# Side-chain substitutions in an antibody Fv modelled against a DUF2795 protein

The target is a DUF2795 domain-containing protein from Chloroflexota: MNINPGQIDQILNALPYPISKQNLIDMARQRGVNDQMISMLEKLPDKTFNSADDIKNSVSGIGNLGGFKL

The starting antibody Fv is: VH: QVQLVQSGGGVVQPRRSLRLSCAASGFTFSSYSMHWVRQAPGKGLEWVAVITSSGDRKYYADSVKGRFTVSRDNSKNTLYLQMNSLRAEDTSVYYCARLGQLGGLLDDNHDGMDTWGQGTLVTVSS VL: QPVLTQPPSASGSPGQRVTISCSGSSSISDKYLYNWYQQLPGTAPKLLIYSNNFRHSGVPDRFSGSKSGTSASLAISGLQSEDEAVYYCAAINFISPNGDVFGGGTKLTVL

Modelled complex:
């Protein structure tokens, strides 16, 4: 998987916070996010995220799942 | 080569229906979200609809909501637009377009529409 | 409902630099990501720029995109006759699921 770090930061900062896990996944699917990244998002805690940092911290909390970081 | 080939356009009377088809080749169709975008003669682009790769989610512009249905058959690599209750203002060239895949391979890792069909003219006239 | 305003036309001579603006009307337009498309006469649009400033594969580096606040800009340096086309900006709005919003297009003439 190729991840473009500058692009990911732009996307995360553009999300409509607060955003639920389900709405985050729905928007990711609408914007054509690849299935492997969708599978990682589905492992996030079932909570409402209040910022880009809140998402990044939650991804870090999942641990080593293929080395993906947001 | 990555290609989208469209069919199904024509001249129809108001309040009638028409189905557009968009046949995909050269890529794994079932992995990509697909869009419909239209362009009225001499006018700009207007987004119409999007369908996710599996087809489980569909979204529409307000101007067509309730009248148009986007669908796909991944076994046939084909995208469809069912247009019901057609109006004169629906007259346009209709394009299908493939959305890029964020997190995907190098050339596909973007959020734009990178492959477009050739366009299909739909004319709604009395 | 967001509106993207582009000048209806632009012009330049071969070798010059031209910029095409795209301004969002909504107070949340500073959160949009902007794509740019080129439409040559009688053809489907072609993706040039995605996510504000990234060039799509195969696009010459004389095309560049930028964003400042609620405005996006496409710059074309070393202008060539084949650049004569209509250029559309498109905004990606994550606040509403309504898909992309297109600007009205800018017809570029090379003199």
């Amino acid at each position: 998987m190729n991840i473009n770090p500058g692009q990911i930061d732009q996307i995360l900062n553009a999300l409509p916070y607060p955003i639920s896990k389900q709405n985050l996944i729905d928007m990711a699917r609408q914007r054509g996010v690849n299935d492997q990244m969708i599978s990682m998002l589905e492992k996030l805690p079932d909570k409402t995220f209040n910022s880009a940092d809140d998402i990044k911290n939650s991804v870090s909390g999942i641990g080593n799942l293929g080395g993906f970081k947001l | 080569q990555v290609q989208l080939v469209q069919s199904g356009g024509g001249v129809v009377q108001p309040r009638r229906s028409l189905r557009l088809s968009c046949a995909a080749s050269g890529f794994t169709f079932s992995s990509y979200s697909m869009h419909w975008v239209r362009q009225a003669p001499g006018k700009g682009l207007e987004w119409v609809a999007v369908i996710t790769s599996s087809g489980d989610r569909k979204y529409y512009a307000d101007s067509v909501k309730g009248r148009f249905t986007v669908s796909r058959d991944n076994s046939k690599n084909t995208l469809y637009l069912q247009m019901n209750s057609l109006r004169a203002e629906d007259t346009s060239v209709y394009y299908c377009a493939r959305l890029g895949q964020l997190g995907g391979l190098l050339d596909d890792n973007h959020d734009g529409m990178d492959t477009w069909g050739q366009g299909t003219l739909v004319t709604v006239s009395s | 409902q967001p509106v993207l305003t582009q000048p209806p036309s632009a012009s330049g001579s071969p070798g010059q630099r031209v910029t095409i603006s795209c301004s969002g009307s909504s107070s949340i337009s500073d959160k949009y990501l902007y794509n740019w498309y080129q439409q040559l006469p009688g053809t489907a649009p072609k993706l040039l720029i995605y996510s504000n400033n990234f060039r799509h594969s195969g696009v010459p580096d004389r095309f560049s995109g930028s964003k400042s606040g609620t405005s996006a800009s496409l710059a074309i340096s070393g202008l060539q006759s084949e650049d004569e086309a209509v250029y559309y900006c498109a905004a990606i709005n994550f606040i509403s699921p309504n898909g992309d919003v297109f600007g009205g297009g800018t017809k570029l003439t090379v003199l």

The site comprises helical surfaces around Gln7–Ala14 and Asp26–Arg31, the amino terminus, and loops bearing Pro16 and Asn34. Target residues are unprefixed, H: and L: mark the heavy and light chains, and numbering is sequential along each chain. All structures and outcomes are computed, and none has been confirmed experimentally. Each step is compared with the parent sequence, the best design so far.

## 1. L:K31D/L:N52S

In CDR-L1, L:Lys31 hydrogen-bonds to the Asn13 backbone and rests against Ala14; in CDR-L2, L:Asn52 hydrogen-bonds to Gln10. If the binder takes on these substitutions, engagement will likely be severely impaired. No reliable complex emerges. Aspartate cannot donate to a backbone carbonyl and serine may fall short of Gln10, so either could be responsible.

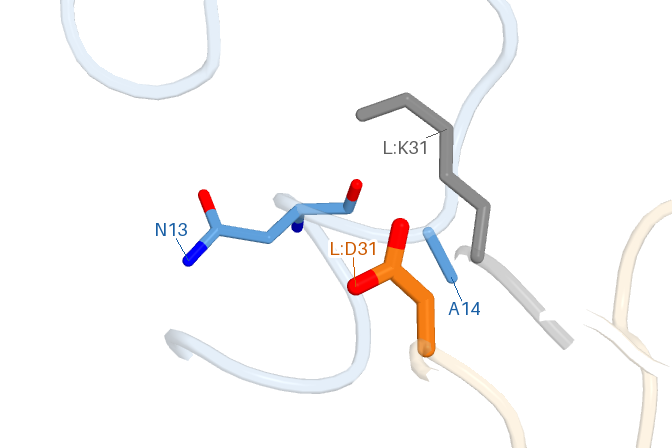
L:K31D beside Asn13 and Ala14, with the old side chain gray, the new one orange and target residues blue. In every panel, a dashed line is a polar contact in that particular model; the text goes by what most predictions agree on, which may be fewer bonds.

## 2. L:F94L/L:I95S

In CDR-L3, L:Phe94 lies against Ile11, Ala14, Leu15, Met27 and Arg31, and L:Ile95 against Pro16. The predicted effect on affinity is beneficial, and this becomes the parent sequence. Leucine keeps those contacts except Met27, and serine still meets Pro16. Smaller side chains may seat the loop more comfortably, despite losses that include the L:Asp100–Arg31 salt bridge.

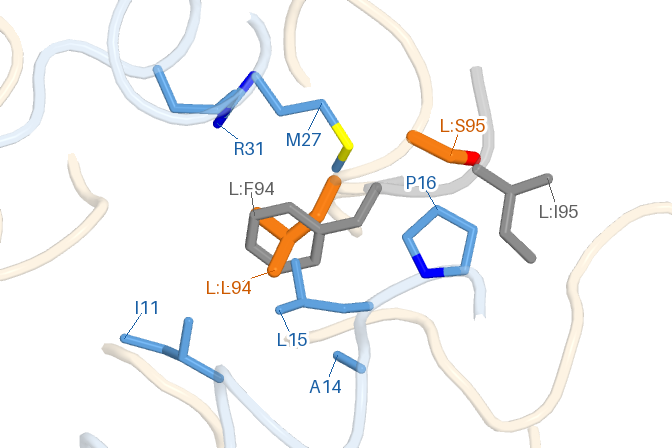
L:F94L/L:I95S with Ile11, Ala14, Leu15, Pro16, Met27 and Arg31.

## 3. H:D111R/L:N98Y

H:Asp111 in CDR-H3 grazes Gln7 and Arg31, while L:Asn98 in CDR-L3 grazes Arg31. According to the model, the pair likely diminishes binding greatly. The complex cannot be placed with confidence. A positive charge near Arg31 may repel it, or the tyrosine may crowd it.

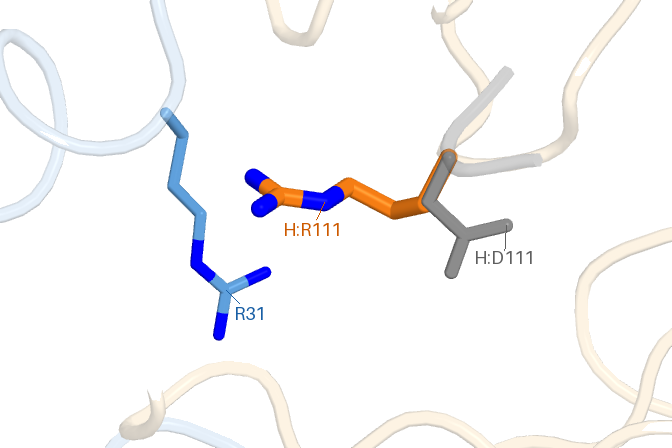
H:D111R beside Arg31.

## 4. H:G104N/L:S51M

H:Gly104 in CDR-H3 lightly touches Asn2 and Asn34, and L:Ser51 in CDR-L2 hydrogen-bonds to Gln7. With these substitutions, engagement will likely be impaired. The asparagine only brushes Asn34. Methionine lies against Gln7 and Ile11 without the hydrogen bond, while L:Leu33 loses Ile11 and L:Leu94 loses Leu15, suggesting that the longer side chain disturbs neighbouring packing.

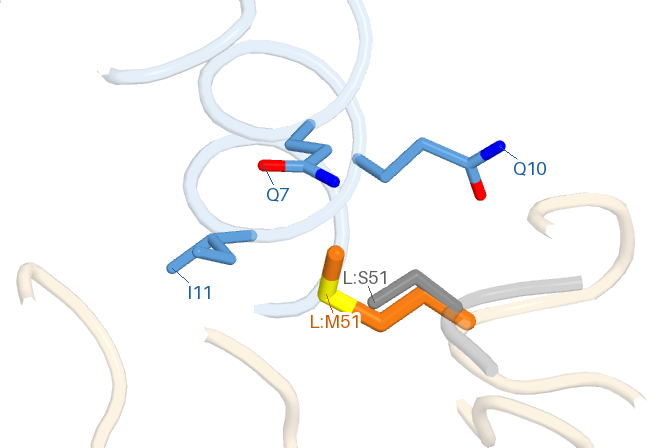
L:S51M with Gln7, Gln10 and Ile11.

## 5. L:S29T/L:F54N

L:Ser29 in CDR-L1 has no lasting target contact, whereas L:Phe54 in CDR-L2 covers Asn4, Gly6 and Gln7. The expected effect on affinity is strongly detrimental. No dependable binding orientation is found. Losing the ring is the more plausible cause, since glycine exposes a flat stretch of helix that a small amide would cover poorly.

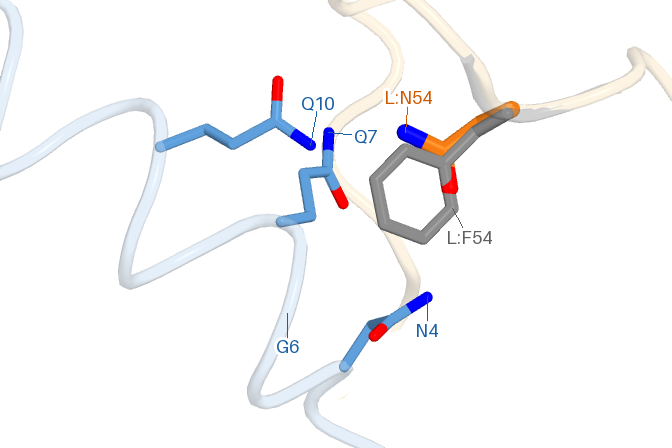
L:F54N overlaid on the parent pose, with Asn4, Gly6, Gln7 and Gln10.

## 6. L:Y50L/L:I92V

The framework residue L:Tyr50 leans on Gln7, and L:Ile92 in CDR-L3 skims Arg31. The model indicates that these substitutions likely diminish binding. Valine still skims Arg31, but leucine scarcely reaches Gln7, and the H:Tyr59–Gln30 and H:Gln101–Asn34 interactions lapse. An aromatic face probably supports the glutamine better.

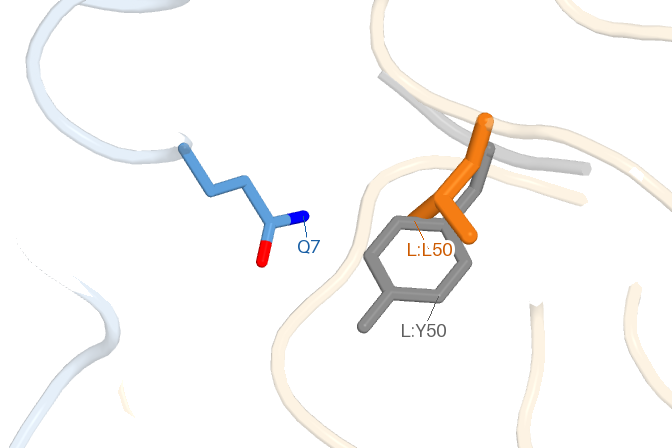
L:Y50L beside Gln7.

## 7. H:G103V/H:L105F

In CDR-H3, H:Gly103 brushes Asn34 and Met37, and H:Leu105 contacts Met1. If the binder adopts this pair, engagement will likely be impaired. Valine reaches Met1, Ile3 and Met37, and phenylalanine retains Met1. However, the backbone hydrogen bond from H:Leu102 to Asn34 disappears as one forms between H:Gly104 and Asn2, so the added bulk seems to shift the loop.

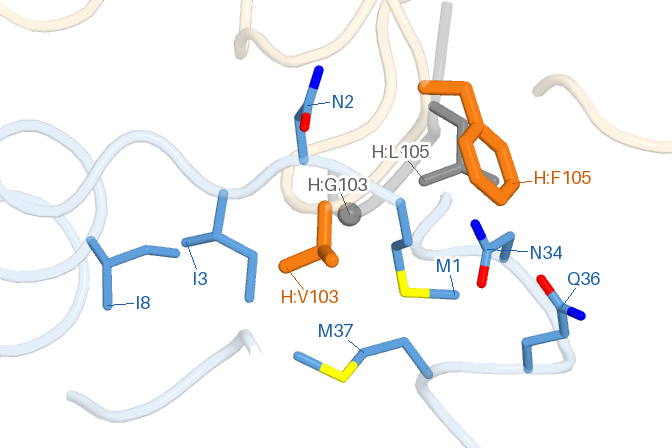
H:G103V/H:L105F with Met1, Asn2, Ile3, Ile8, Asn34, Gln36 and Met37.

## 8. L:Y34F/L:S95G

L:Tyr34 in CDR-L1 makes no persistent target contact, and L:Ser95 rests on Pro16. Little effect on affinity is expected, and the parent sequence is retained. Phenylalanine also stays clear of the target, and glycine only grazes Pro16 and Met27. New hydrogen bonds, including those from the CDR-L3 backbone to Arg31, may offset the lost packing.

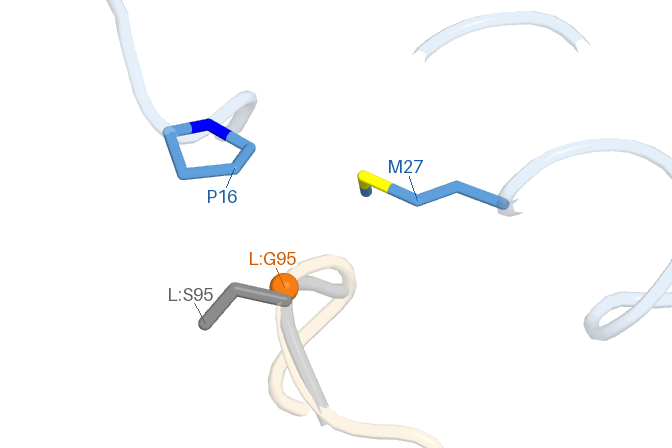
L:S95G with Pro16 and Met27.

## 9. L:F54H/L:P97Y

L:Phe54 covers Asn4, Gly6 and Gln7, while L:Pro97 in CDR-L3 is in marginal contact with Gln30. By the model's account, the pair likely diminishes binding sharply. It yields no credible pose. As in step 5, a smaller, more polar residue may substitute poorly for phenylalanine, although removing the proline could also reshape CDR-L3.

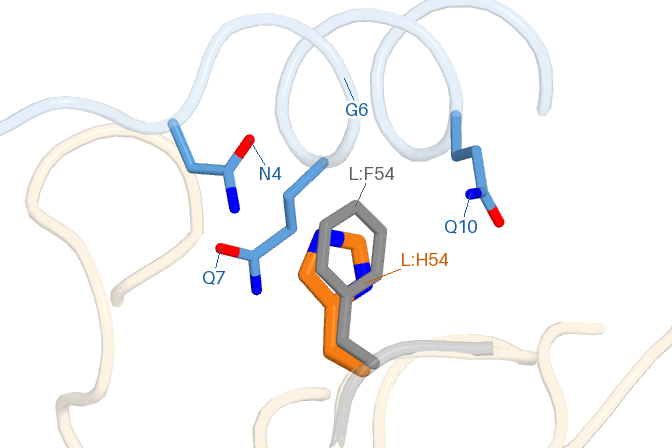
L:F54H overlaid on the parent pose, with Asn4, Gly6, Gln7 and Gln10.

## 10. H:L102I/H:L105D

H:Leu102 contacts Ile11 and Val33 and bonds backbone to backbone with Asn34; H:Leu105 rests on Met1. With these substitutions, engagement will likely be enhanced, and the variant becomes the parent sequence. Isoleucine gives up Val33 but keeps Ile11 and the Asn34 bond. Aspartate hydrogen-bonds to the Met1 backbone, and the main chain at H:Asp105 and H:Gly103 bonds to Asn2. The amino terminus appears to prefer polar partners to hydrophobic cover.

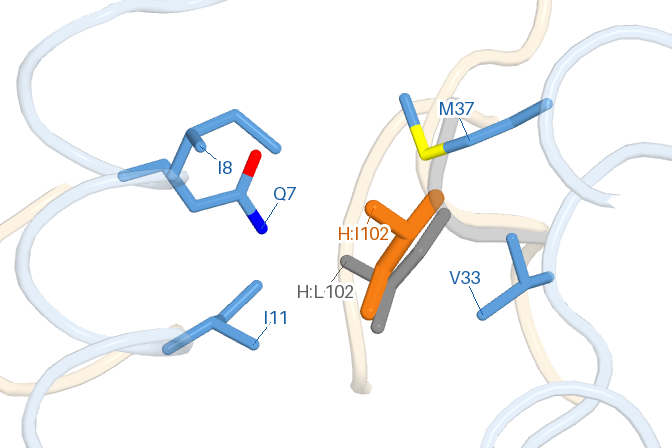
H:L102I with Gln7, Ile8, Ile11, Val33 and Met37.

## 11. L:S51T/L:S95P

L:Ser51 hydrogen-bonds to Gln7, and L:Ser95 sits against Pro16. The computed effect on affinity is beneficial, and both substitutions enter the parent sequence. Threonine keeps the hydrogen bond and adds packing against Gln7, while proline maintains the Pro16 contact and may stiffen the loop. Either could outweigh the loss of contact between L:Leu33 and Gln10.

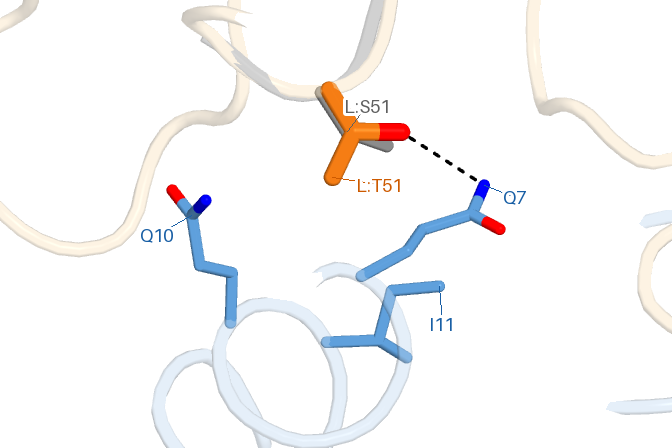
L:S51T with Gln7, Gln10 and Ile11.

## 12. H:S33G/L:N93S

H:Ser33 in CDR-H1 just reaches Gly32, and L:Asn93 in CDR-L3 has a backbone hydrogen bond to Arg31. The model suggests that the pair likely diminishes binding. Neither new residue holds a contact, and L:Ser96 also loses its bond to Arg31, which finds other partners. The asparagine may help shape the backbone that receives this arginine.

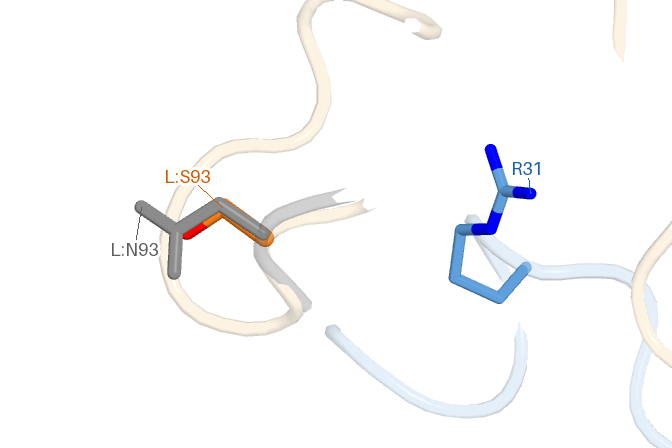
L:N93S beside Arg31.

## 13. H:G103T/L:K31W

H:Gly103 bonds backbone to backbone with Asn2, and L:Lys31 engages the Asn13 backbone and Ala14. If the binder takes on this pair, engagement will likely be greatly impaired. Threonine merely brushes Asn34 and Met37, tryptophan moves to Pro16, and H:Asp105 loses its bond to Met1. Giving up hydrogen bonds to the target backbone in both regions probably explains the decline.

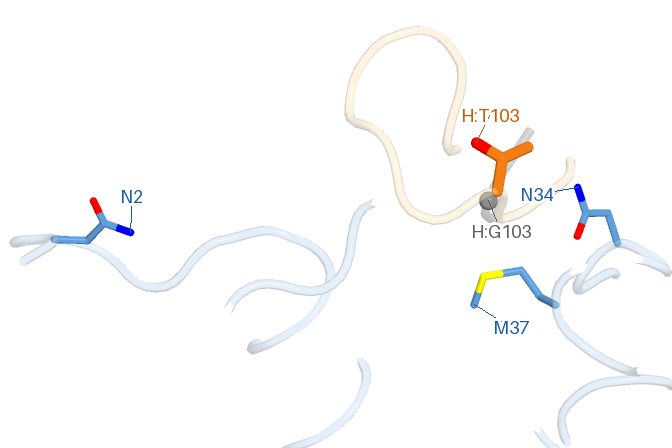
H:G103T with Asn2, Asn34 and Met37.

## 14. H:R57Q/H:G103H

H:Arg57 in CDR-H2 forms a salt bridge with Asp26 and hydrogen-bonds to its backbone, while H:Gly103 pairs with Asn2. The predicted effect on affinity is strongly detrimental. Glutamine bonds to Gln30 instead, histidine loses Asn2, and H:Ile102 leaves Ile11 for Val33. Both the missing charge pair and crowding at position H:103 are plausible causes.

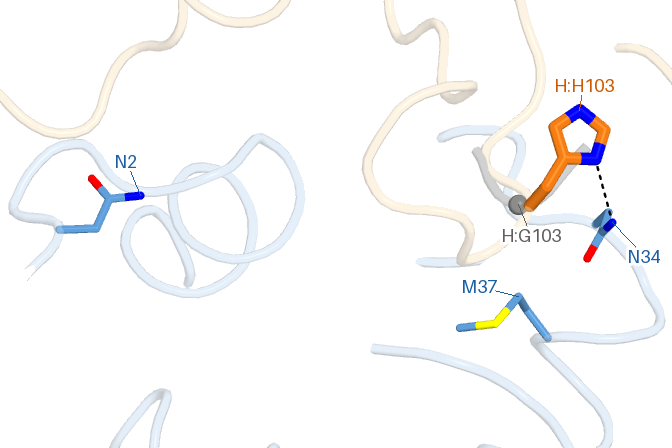
H:G103H with Asn2, Asn34 and Met37.

## 15. H:L99W/L:P95T

H:Leu99 in CDR-H3 grazes Arg31, and L:Pro95 rests on Pro16. According to the model, these substitutions likely diminish binding. Threonine retains Pro16, and tryptophan lies against Arg31 and bonds to its backbone. Yet H:Arg57 loses Asp26 and H:Tyr59 loses Gln30, suggesting that the large ring displaces this helix from CDR-H2.

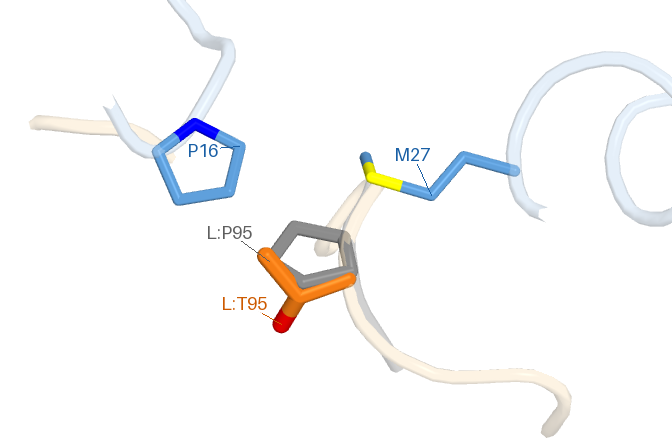
L:P95T with Pro16 and Met27.

## What the predictions favor

The best design is that of step 11, which carries H:L102I/H:L105D/L:S51T/L:F94L/L:I95P. It has a confidently modelled interface and is predicted to bind far better than the starting Fv.

Its sequence is: VH: QVQLVQSGGGVVQPRRSLRLSCAASGFTFSSYSMHWVRQAPGKGLEWVAVITSSGDRKYYADSVKGRFTVSRDNSKNTLYLQMNSLRAEDTSVYYCARLGQIGGDLDDNHDGMDTWGQGTLVTVSS VL: QPVLTQPPSASGSPGQRVTISCSGSSSISDKYLYNWYQQLPGTAPKLLIYTNNFRHSGVPDRFSGSKSGTSASLAISGLQSEDEAVYYCAAINLPSPNGDVFGGGTKLTVL

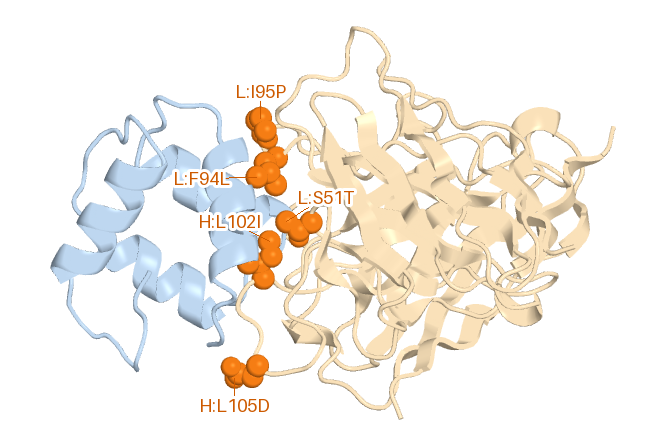
The final complex, with the target pale blue, the binder pale orange and side chains that differ from the start as orange spheres.

Because substitutions come in pairs, preferences at single positions remain inferences. On the Gln7 helix, the predictions favor aromatic cover from L:Tyr50 and L:Phe54, a small hydroxyl-bearing residue at L:51, and hydrogen-bonding side chains at L:Asn52 and L:Lys31 for Gln10 and the Asn13 backbone. Ile11 suits medium aliphatic residues, supplied by H:Ile102, L:Leu33 and L:Leu94. Pro16 accepts several partners at L:95, with proline in the best design.

At the amino terminus, the predictions favor glycine at H:103 and aspartate at H:105, with the neighbouring H:Gln101 and H:Ile102 bonded to Asn34. Across the site, they favor arginine at H:57 for Asp26, H:Tyr59 against Gln30, and a CDR-L3 backbone arranged to receive Arg31.

The changes to avoid are any of the tested side chains at H:103, loss of the aromatic residues over Gln7, replacement of L:Lys31 or H:Arg57, and added bulk or positive charge near Arg31. Extra local packing tends to bring no predicted gain when it costs established hydrogen bonds.